Q: The target is RlpA, a probable endolytic peptidoglycan transglycosylase from the Cyanobacteriota/Melainabacteria group.

Target sequence: MHFSGAASWYGGKFNGRKTSDGTVFDEKNLTAAHRSLPFGTRLLVMNRKTGDSCVVKVNDRGPFVDGRVIDLSKAAAKQLNMIGSGVATVDCLVLDGQ

Starting nanobody, numbered sequentially: EVQLVESGGGLVQAGESLRLSCAASGSTFNLDVWGWYRQPPGKQREGVAAIYSENYTFYAESVKGRFAISKANAKNTVYLQMNSLRPEDTAVYYCKVYIRDLDYWGQGTQVTVSS

Backbone model:
């Protein structure tokens, strides 16, 4: 399954709080929030502009804003070179589980 | 531990082609994401292409239509076919693989494109 759209990122004030899957959010881990994908789902996320990519694990719910398809941890956003912009257009591919 | 070895770099003229290879050793995992990155002289490393399975490829805007990433299933090897090379493609090209939450990087191979 492949999807695309706007991504944003979050961290800071959420660090150390429980996510929707009941684990502790650590902004240094490569994680993401998605509306409906199963927790533990691995996604390949690629920033269309920069060509940077990383693999994230879904551990939270959201975003609930039209046009926004995923929210990323700070670490993931840093690997995608999108910290300064706050938002990027991404391609996301659901990877097979392990 | 996974080790990656890039090869196929060199000096070419603008408009020519090169094919880079990246071979992995030490891994038995079948689920992986491979990528190519490049670091131009004096600049940050930037993404070039990524592949998951043989069917899912992604490219930076600057190389789309000119570069093709592919993977040999039985050889633990990924390739980057670079066509219509330009002087701005001059860089050290690095292979990366993501396996079970870890990134592994190759040592890099130099590609130099003269005008």
């Amino acid at each position: 399954m492949h999807f695309s759209g706007a991504a944003s990122w979050y961290g800071g004030k959420f660090n150390g709080r429980k996510t929707s899957d009941g684990t502790v959010f650590d902004e240094k881990n490569l994680t993401a929030a998605h509306r409906s994908l199963p927790f533990g789902t691995r996604l390949l996320v690629m920033n269309r502009k920069t060509g940077d990519s990383c693999v994230v694990k879904v551990n939270d719910r959201g975003p609930f804003v039209d046009g926004r398809v995923i929210d990323l941890s700070k670490a993931a956003a840093k690997q995608l070179n999108m910290i300064g912009s706050g938002v990027a257009t991404v391609d996301c591919l659901v990877l097979d589980g392990q | 531990e996974v080790q990656l070895v890039e090869s196929g770099g060199g000096l070419v003229q603008a408009g020519e082609s090169l094919r880079l290879s990246c071979a992995a050793s030490g891994s038995t995992f079948n689920l992986d994401v491979w990528g190519w990155y490049r670091q131009p002289p004096g600049k940050q490393r930037e993404g070039v292409a990524a592949i998951y399975s043989e069917n899912y490829t992604f490219y930076a805007e600057s190389v789309k239509g000119r570069f093709a990433i592919s993977k040999a299933n039985a050889k633990n090897t990924v390739y980057l076919q670079m066509n219509s090379l330009r002087p701005e493609d001059t860089a050290v090209y690095y292979c990366k693989v993501y396996i079970r939450d870890l990134d592994y990087w190759g040592q890099g191979t130099q590609v130099t494109v003269s005008s």

A: Every structure here, and every gain, loss or lack of change, is computed rather than measured.

Q: In the binder's CDR2, Y52 lies against target L93 and L95 and hydrogen-bonds to target D96 and its backbone. Is Y52R likely to gain or lose affinity?

A: Likely to lose a great deal, with no reliable pose. A long, charged side chain may suit those leucines poorly.

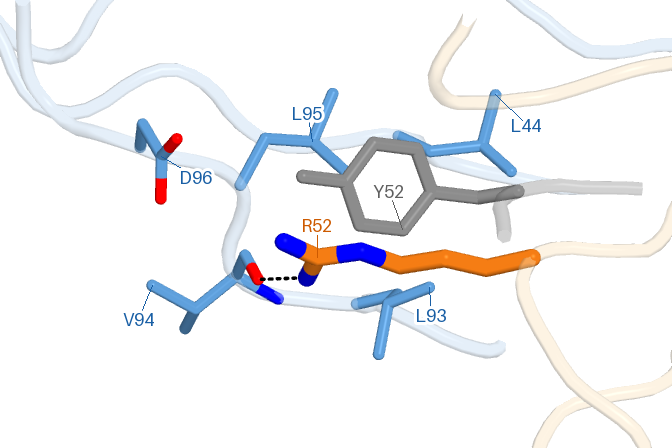
Y52R near target L93, L95 and D96, with the old side chain gray, the new one orange and target residues blue. Throughout, dashed lines are the polar contacts of just the one model drawn; the description keeps to bonds found in a majority of the models.

Q: Binder F58 contacts target H2, L44, M46, D91 and L93. In CDR3, Y98 meets target V55 and D103 grazes target Q79. What do F58E, Y98V and D103L do to the complex's strength?

A: They are predicted to weaken it sharply, leaving its geometry uncertain. Glutamate facing a largely greasy patch is one suspect among three.

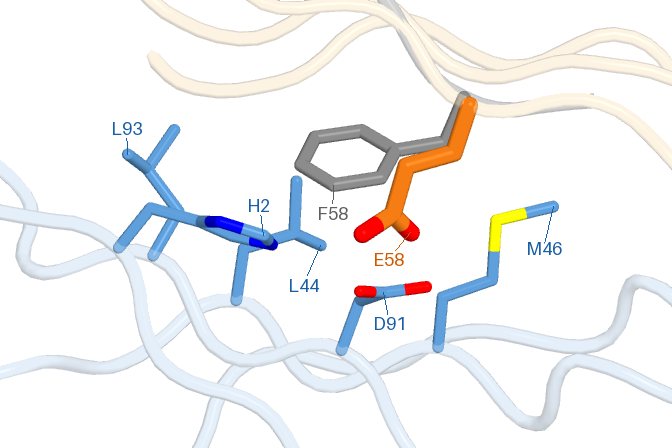
F58E overlaid on the earlier pose, with target L44, M46 and L93.

Q: Does Y52I, replacing the tyrosine beside target L93, L95 and D96, favour binding or disfavour it?

A: It is predicted to disfavour it. Isoleucine cannot keep the hydrogen bonds, though without a dependable pose the cause stays open.

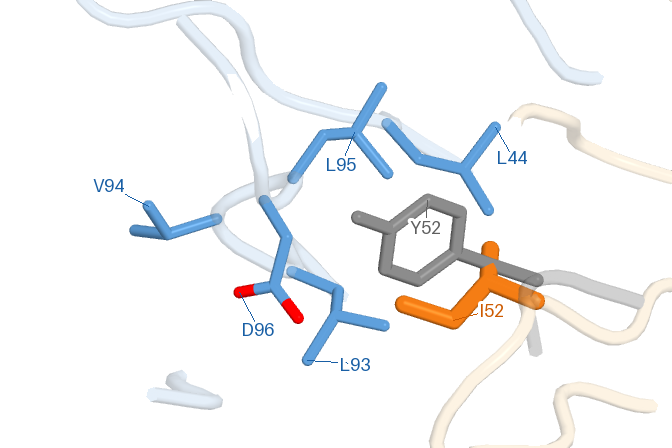
Y52I beside target L93, L95 and D96.

Q: Binder Y56 rests on target L93. Is Y56W likely to gain or lose affinity, together with Y52F by the leucines and D103M by target Q79?

A: Likely to lose, and no clear pose emerges. Keeping both CDR2 positions aromatic is not enough in this combination.

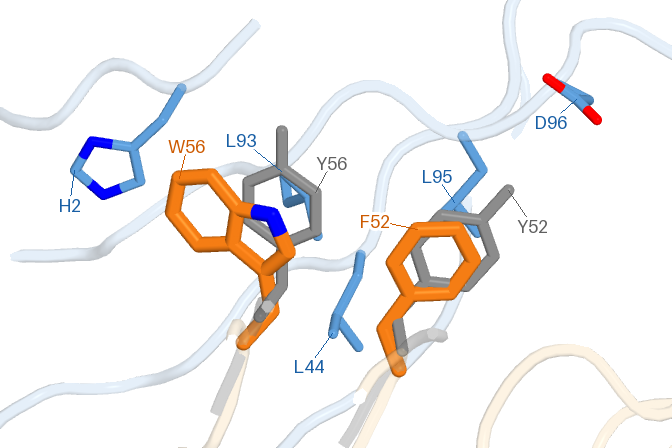
Y52F and Y56W near target L93, L95 and D96.

Q: What do Y56V, Y98K and R100K do? The tyrosines touch target L93 and V55, while binder R100 has no lasting contact.

A: The modelled complex is much weaker and its pose unresolved. Losing two rings may cost hydrophobic contact.

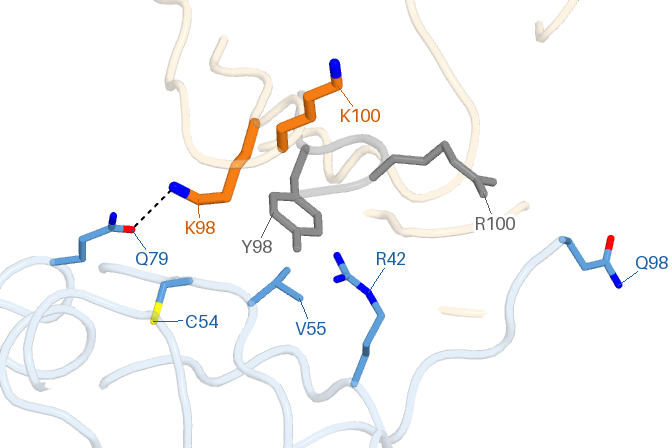
Y98K and R100K with target R42, V55 and Q79.

Q: In CDR1, L31 just brushes target D96. Does L31D favour binding, alongside Y52N at the leucines and R100N at a position without steady contact?

A: The predictions disfavour it and offer no firm placement. Aspartate might repel target D96, but its effect is not isolated.

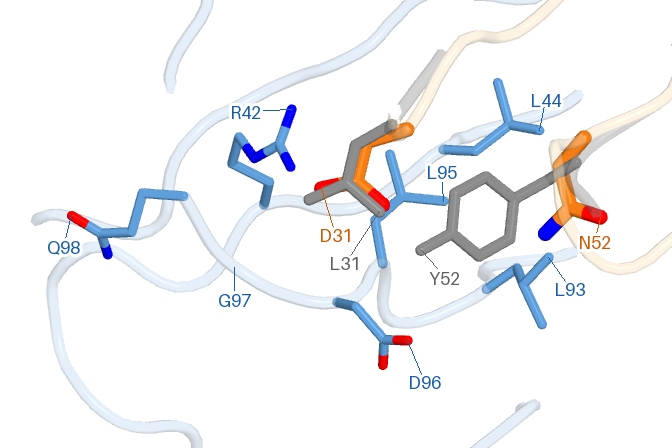
Y52N and L31D near target L95 and D96.

Q: Binder Y59 lightly touches target M46. Is Y59L likely to gain or lose affinity when combined with L31E and Y52I, both near target D96?

A: Likely to lose heavily, with no trustworthy pose. This fares worse than Y52I alone, so the additions may carry their own cost.

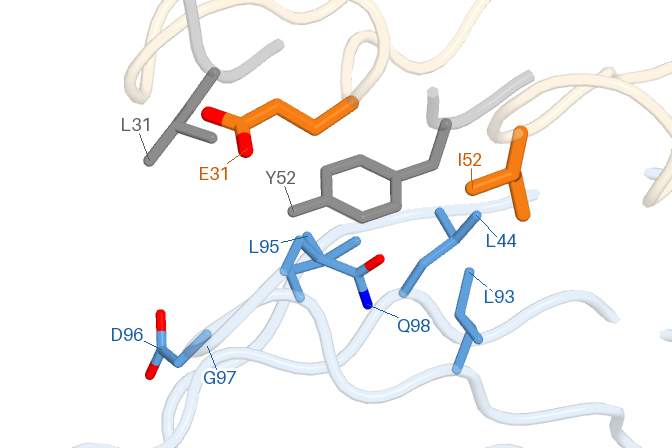
Y52I and L31E near target L93, L95 and D96.

Q: What does Y59D alone do, given the tyrosine's faint contact with target M46?

A: Nothing notable is predicted, and the starting design remains the current lead. Aspartate also skims M46, suggesting this position contributes little.

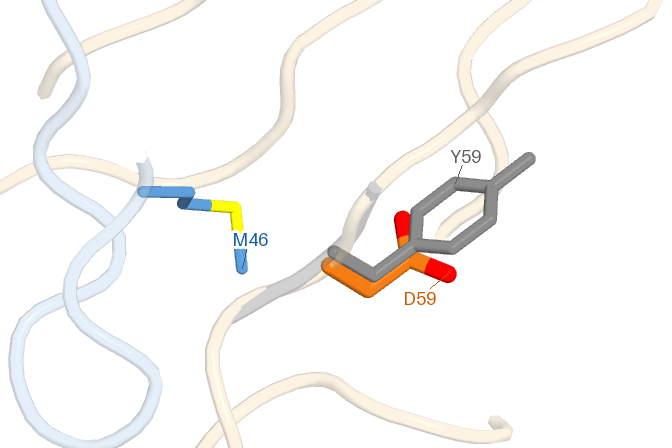
Y59D beside target M46.

Q: CDR1's V33 sits against target L44 and L95, and Y52 shares that L95. Does V33F with Y52W favour binding or disfavour it?

A: It strongly disfavours predicted binding, and no settled pose appears. Two enlarged side chains may crowd the same leucine.

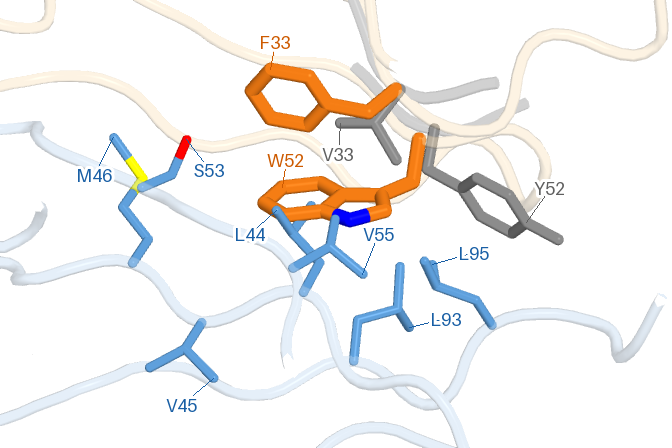
Y52W and V33F overlaid on the earlier pose, with target L44, L93 and L95.

Q: Is Y56F with Y98Q likely to gain or lose affinity? Those tyrosines meet target L93 and V55, respectively.

A: Likely to lose. One drops a hydroxyl and the other a ring, but the pose is too uncertain to say which matters.

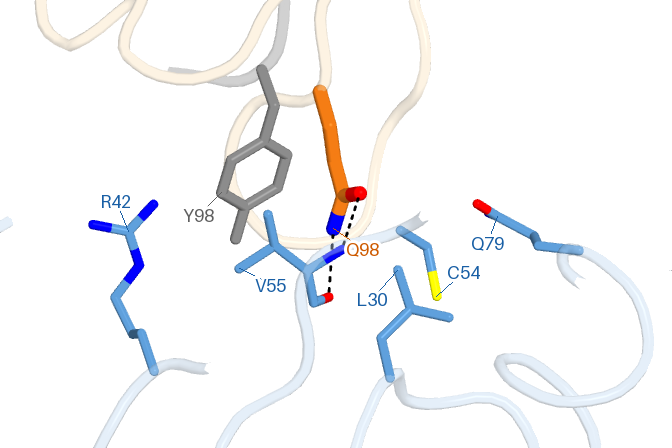
Y98Q near target R42, V55 and Q79.

Q: What do F58Q, Y59I and K96Y do? F58 covers the patch around target M46, Y59 grazes that methionine, and binder K96 grazes target S53.

A: They greatly weaken the modelled complex, leaving no credible pose. As with glutamate, a polar residue at 58 may be the trouble.

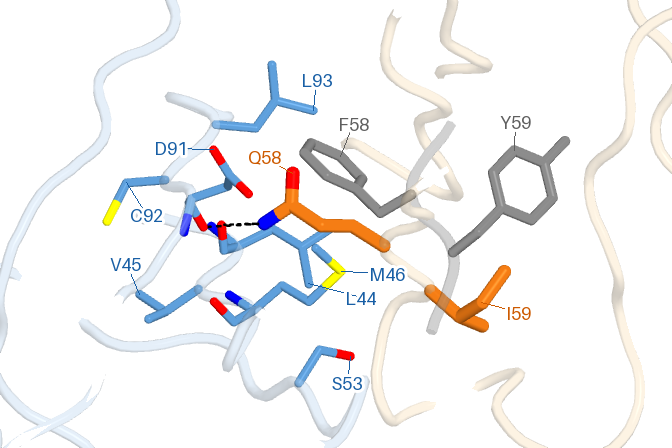
F58Q and Y59I with target L44, M46 and L93.

Q: Does Y52T favour binding or disfavour it, replacing the tyrosine that contacts target L93 and L95 and bonds to D96?

A: It is predicted to favour it, and becomes the current lead. Threonine keeps only the L93 contact, and binder E54 now approaches the like-charged target D96. These contacts do not explain the gain, though they suggest the hydrogen bonds are dispensable.

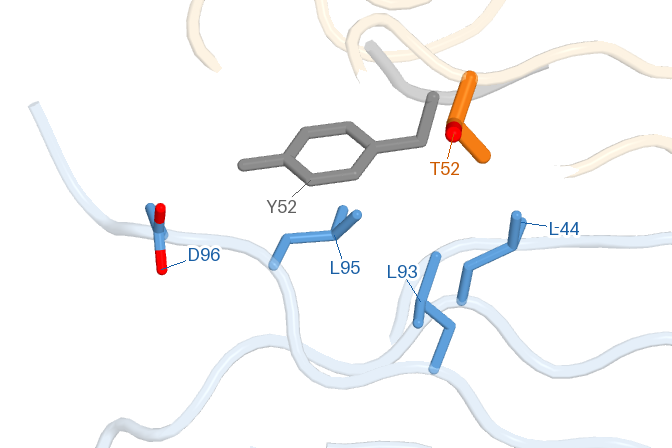
Y52T beside target L44, L93, L95 and D96.

Q: In this lead, Y59 brushes target M46 and R48, Y98 meets target V55, and D101 forms a salt bridge with target R42. Are Y59H, Y98D and D101T likely to gain or lose affinity?

A: Likely to lose substantially, with no convincing pose. Threonine cannot form that salt bridge, which may be part of the cost.

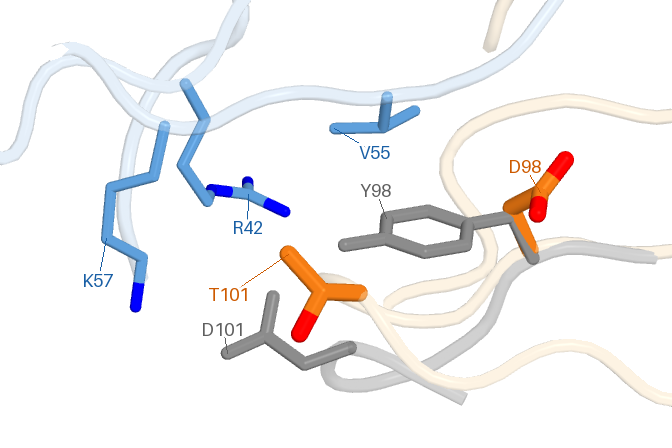
D101T and Y98D overlaid on the earlier pose, with target R42, V55 and K57.

Q: Here V33 touches target L44, F58 touches target L44, M46 and D91, and Y98 touches target V55. What do V33W, F58M and Y98E do?

A: They strengthen the predicted complex, and all three join the current lead. W33 adds target S53, M58 adds target L93, and E98 only skims V55. Hydrogen bonds disappear from binder framework Y37 to target S53, and from binder G47 to target D52. Broader packing may outweigh those losses, though no single mutation can take the credit.

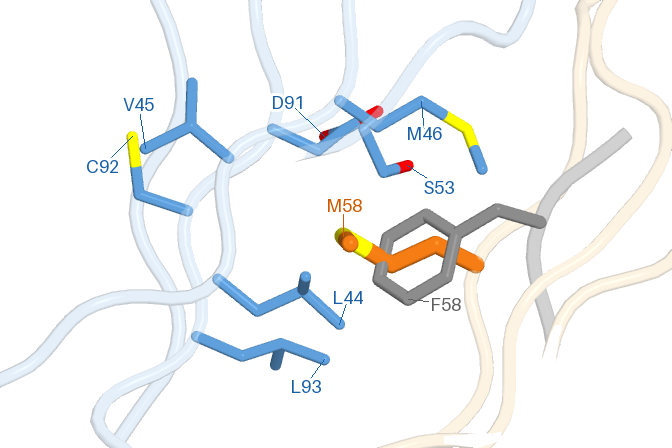
F58M among target L44, M46, D91 and L93.

Q: Binder E54 has no steady contact, while M58 lies on target L44, M46, D91 and L93. Does E54Q with M58L favour binding or disfavour it?

A: The predictions favour it, so both carry into the current lead. Q54 rests against target D96, L58 keeps all but L44, and binder E61 gains contact with target K49. Removing a negative charge near D96 plausibly helps, as might leucine's compact shape.

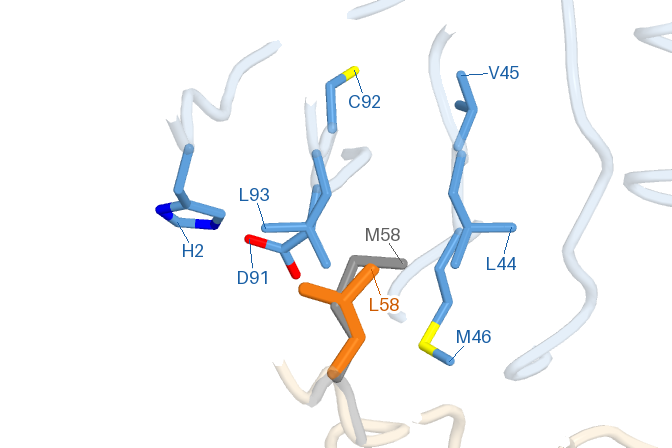
M58L among target L44, M46, D91 and L93.

Q: Binder T52 now touches target L95, and Y56 touches target L93. Are T52I and Y56R likely to gain or lose affinity?

A: Likely to lose a lot, without a reliable pose. Isoleucine at 52 again accompanies a loss, and arginine may be a poor partner for L93.

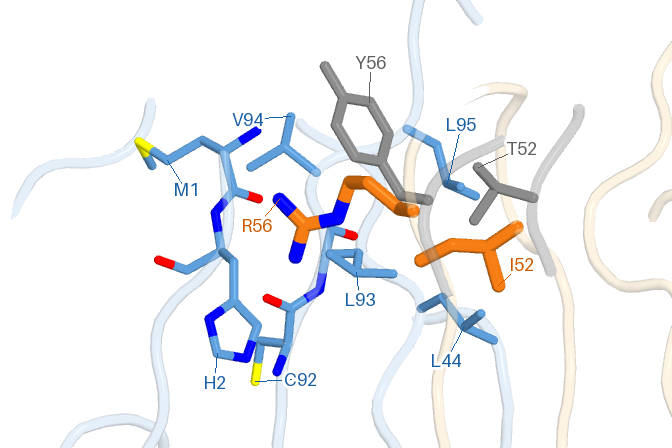
Y56R and T52I overlaid on the earlier pose, with target L44, L93 and L95.

Q: What does L58F do, where the leucine contacts target M46, D91 and L93?

A: It markedly weakens the predicted complex. The ring adds target L44 and binder T52 gains target L93, but binder E61 loses target K49. Phenylalanine is accommodated in the starting design, so perhaps its bulk shifts this remodelled interface. More contacts at one position need not help the whole.

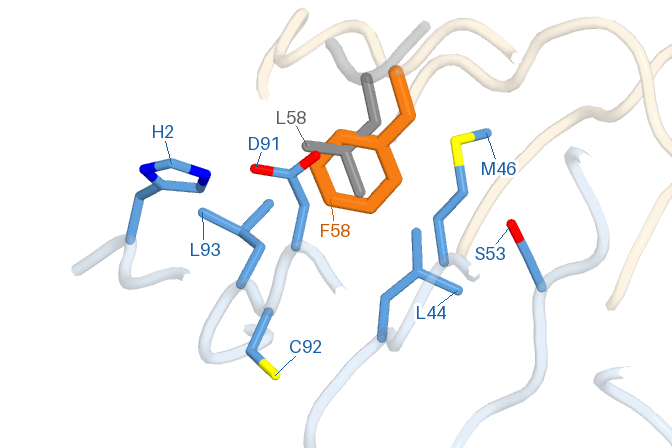
L58F among target L44, M46, D91 and L93.

Q: Which design is best overall?

A: The one carrying V33W, Y52T, E54Q, F58L and Y98E. It is predicted to bind far better than the start, with a confidently modelled interface.

Final sequence: EVQLVESGGGLVQAGESLRLSCAASGSTFNLDWWGWYRQPPGKQREGVAAITSQNYTLYAESVKGRFAISKANAKNTVYLQMNSLRPEDTAVYYCKVEIRDLDYWGQGTQVTVSS

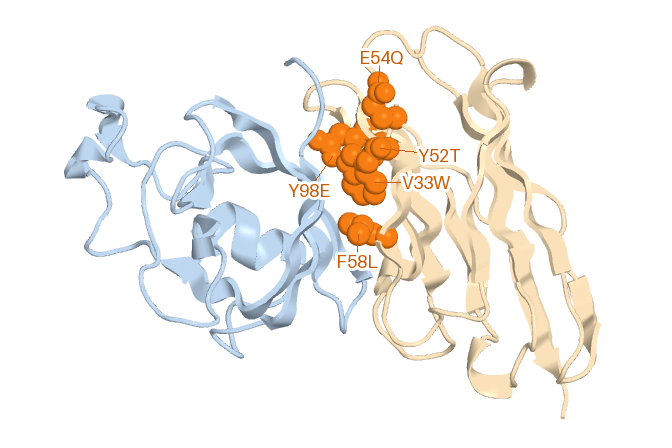
The final complex, with the target pale blue, the binder pale orange and side chains that differ from the start as orange spheres.

Q: What does this target want from a binder?

A: The predictions favour hydrophobic cover for its L44, M46, L93 and L95. In the best design, binder W33 meets L44 and S53, L58 meets M46, D91 and L93, Y56 meets L93, and T52 meets L95. At 52, small, polar threonine is the only replacement that helps. At 58, leucine clearly beats phenylalanine in the final setting.

Around that patch, they favour neutral binder Q54 beside target D96, and acidic residues by the target's basic ones. Binder D32 forms a salt bridge with target R42 and touches L95, while binder E61 lies against target R48 and K49. Backbone hydrogen bonds join binder E61 to target R48 and binder G47 to target T50.

They argue against arginine or isoleucine at binder position 52. Polar residues at 58 and replacements for Y56 also look best avoided, though that evidence comes only from combined mutations.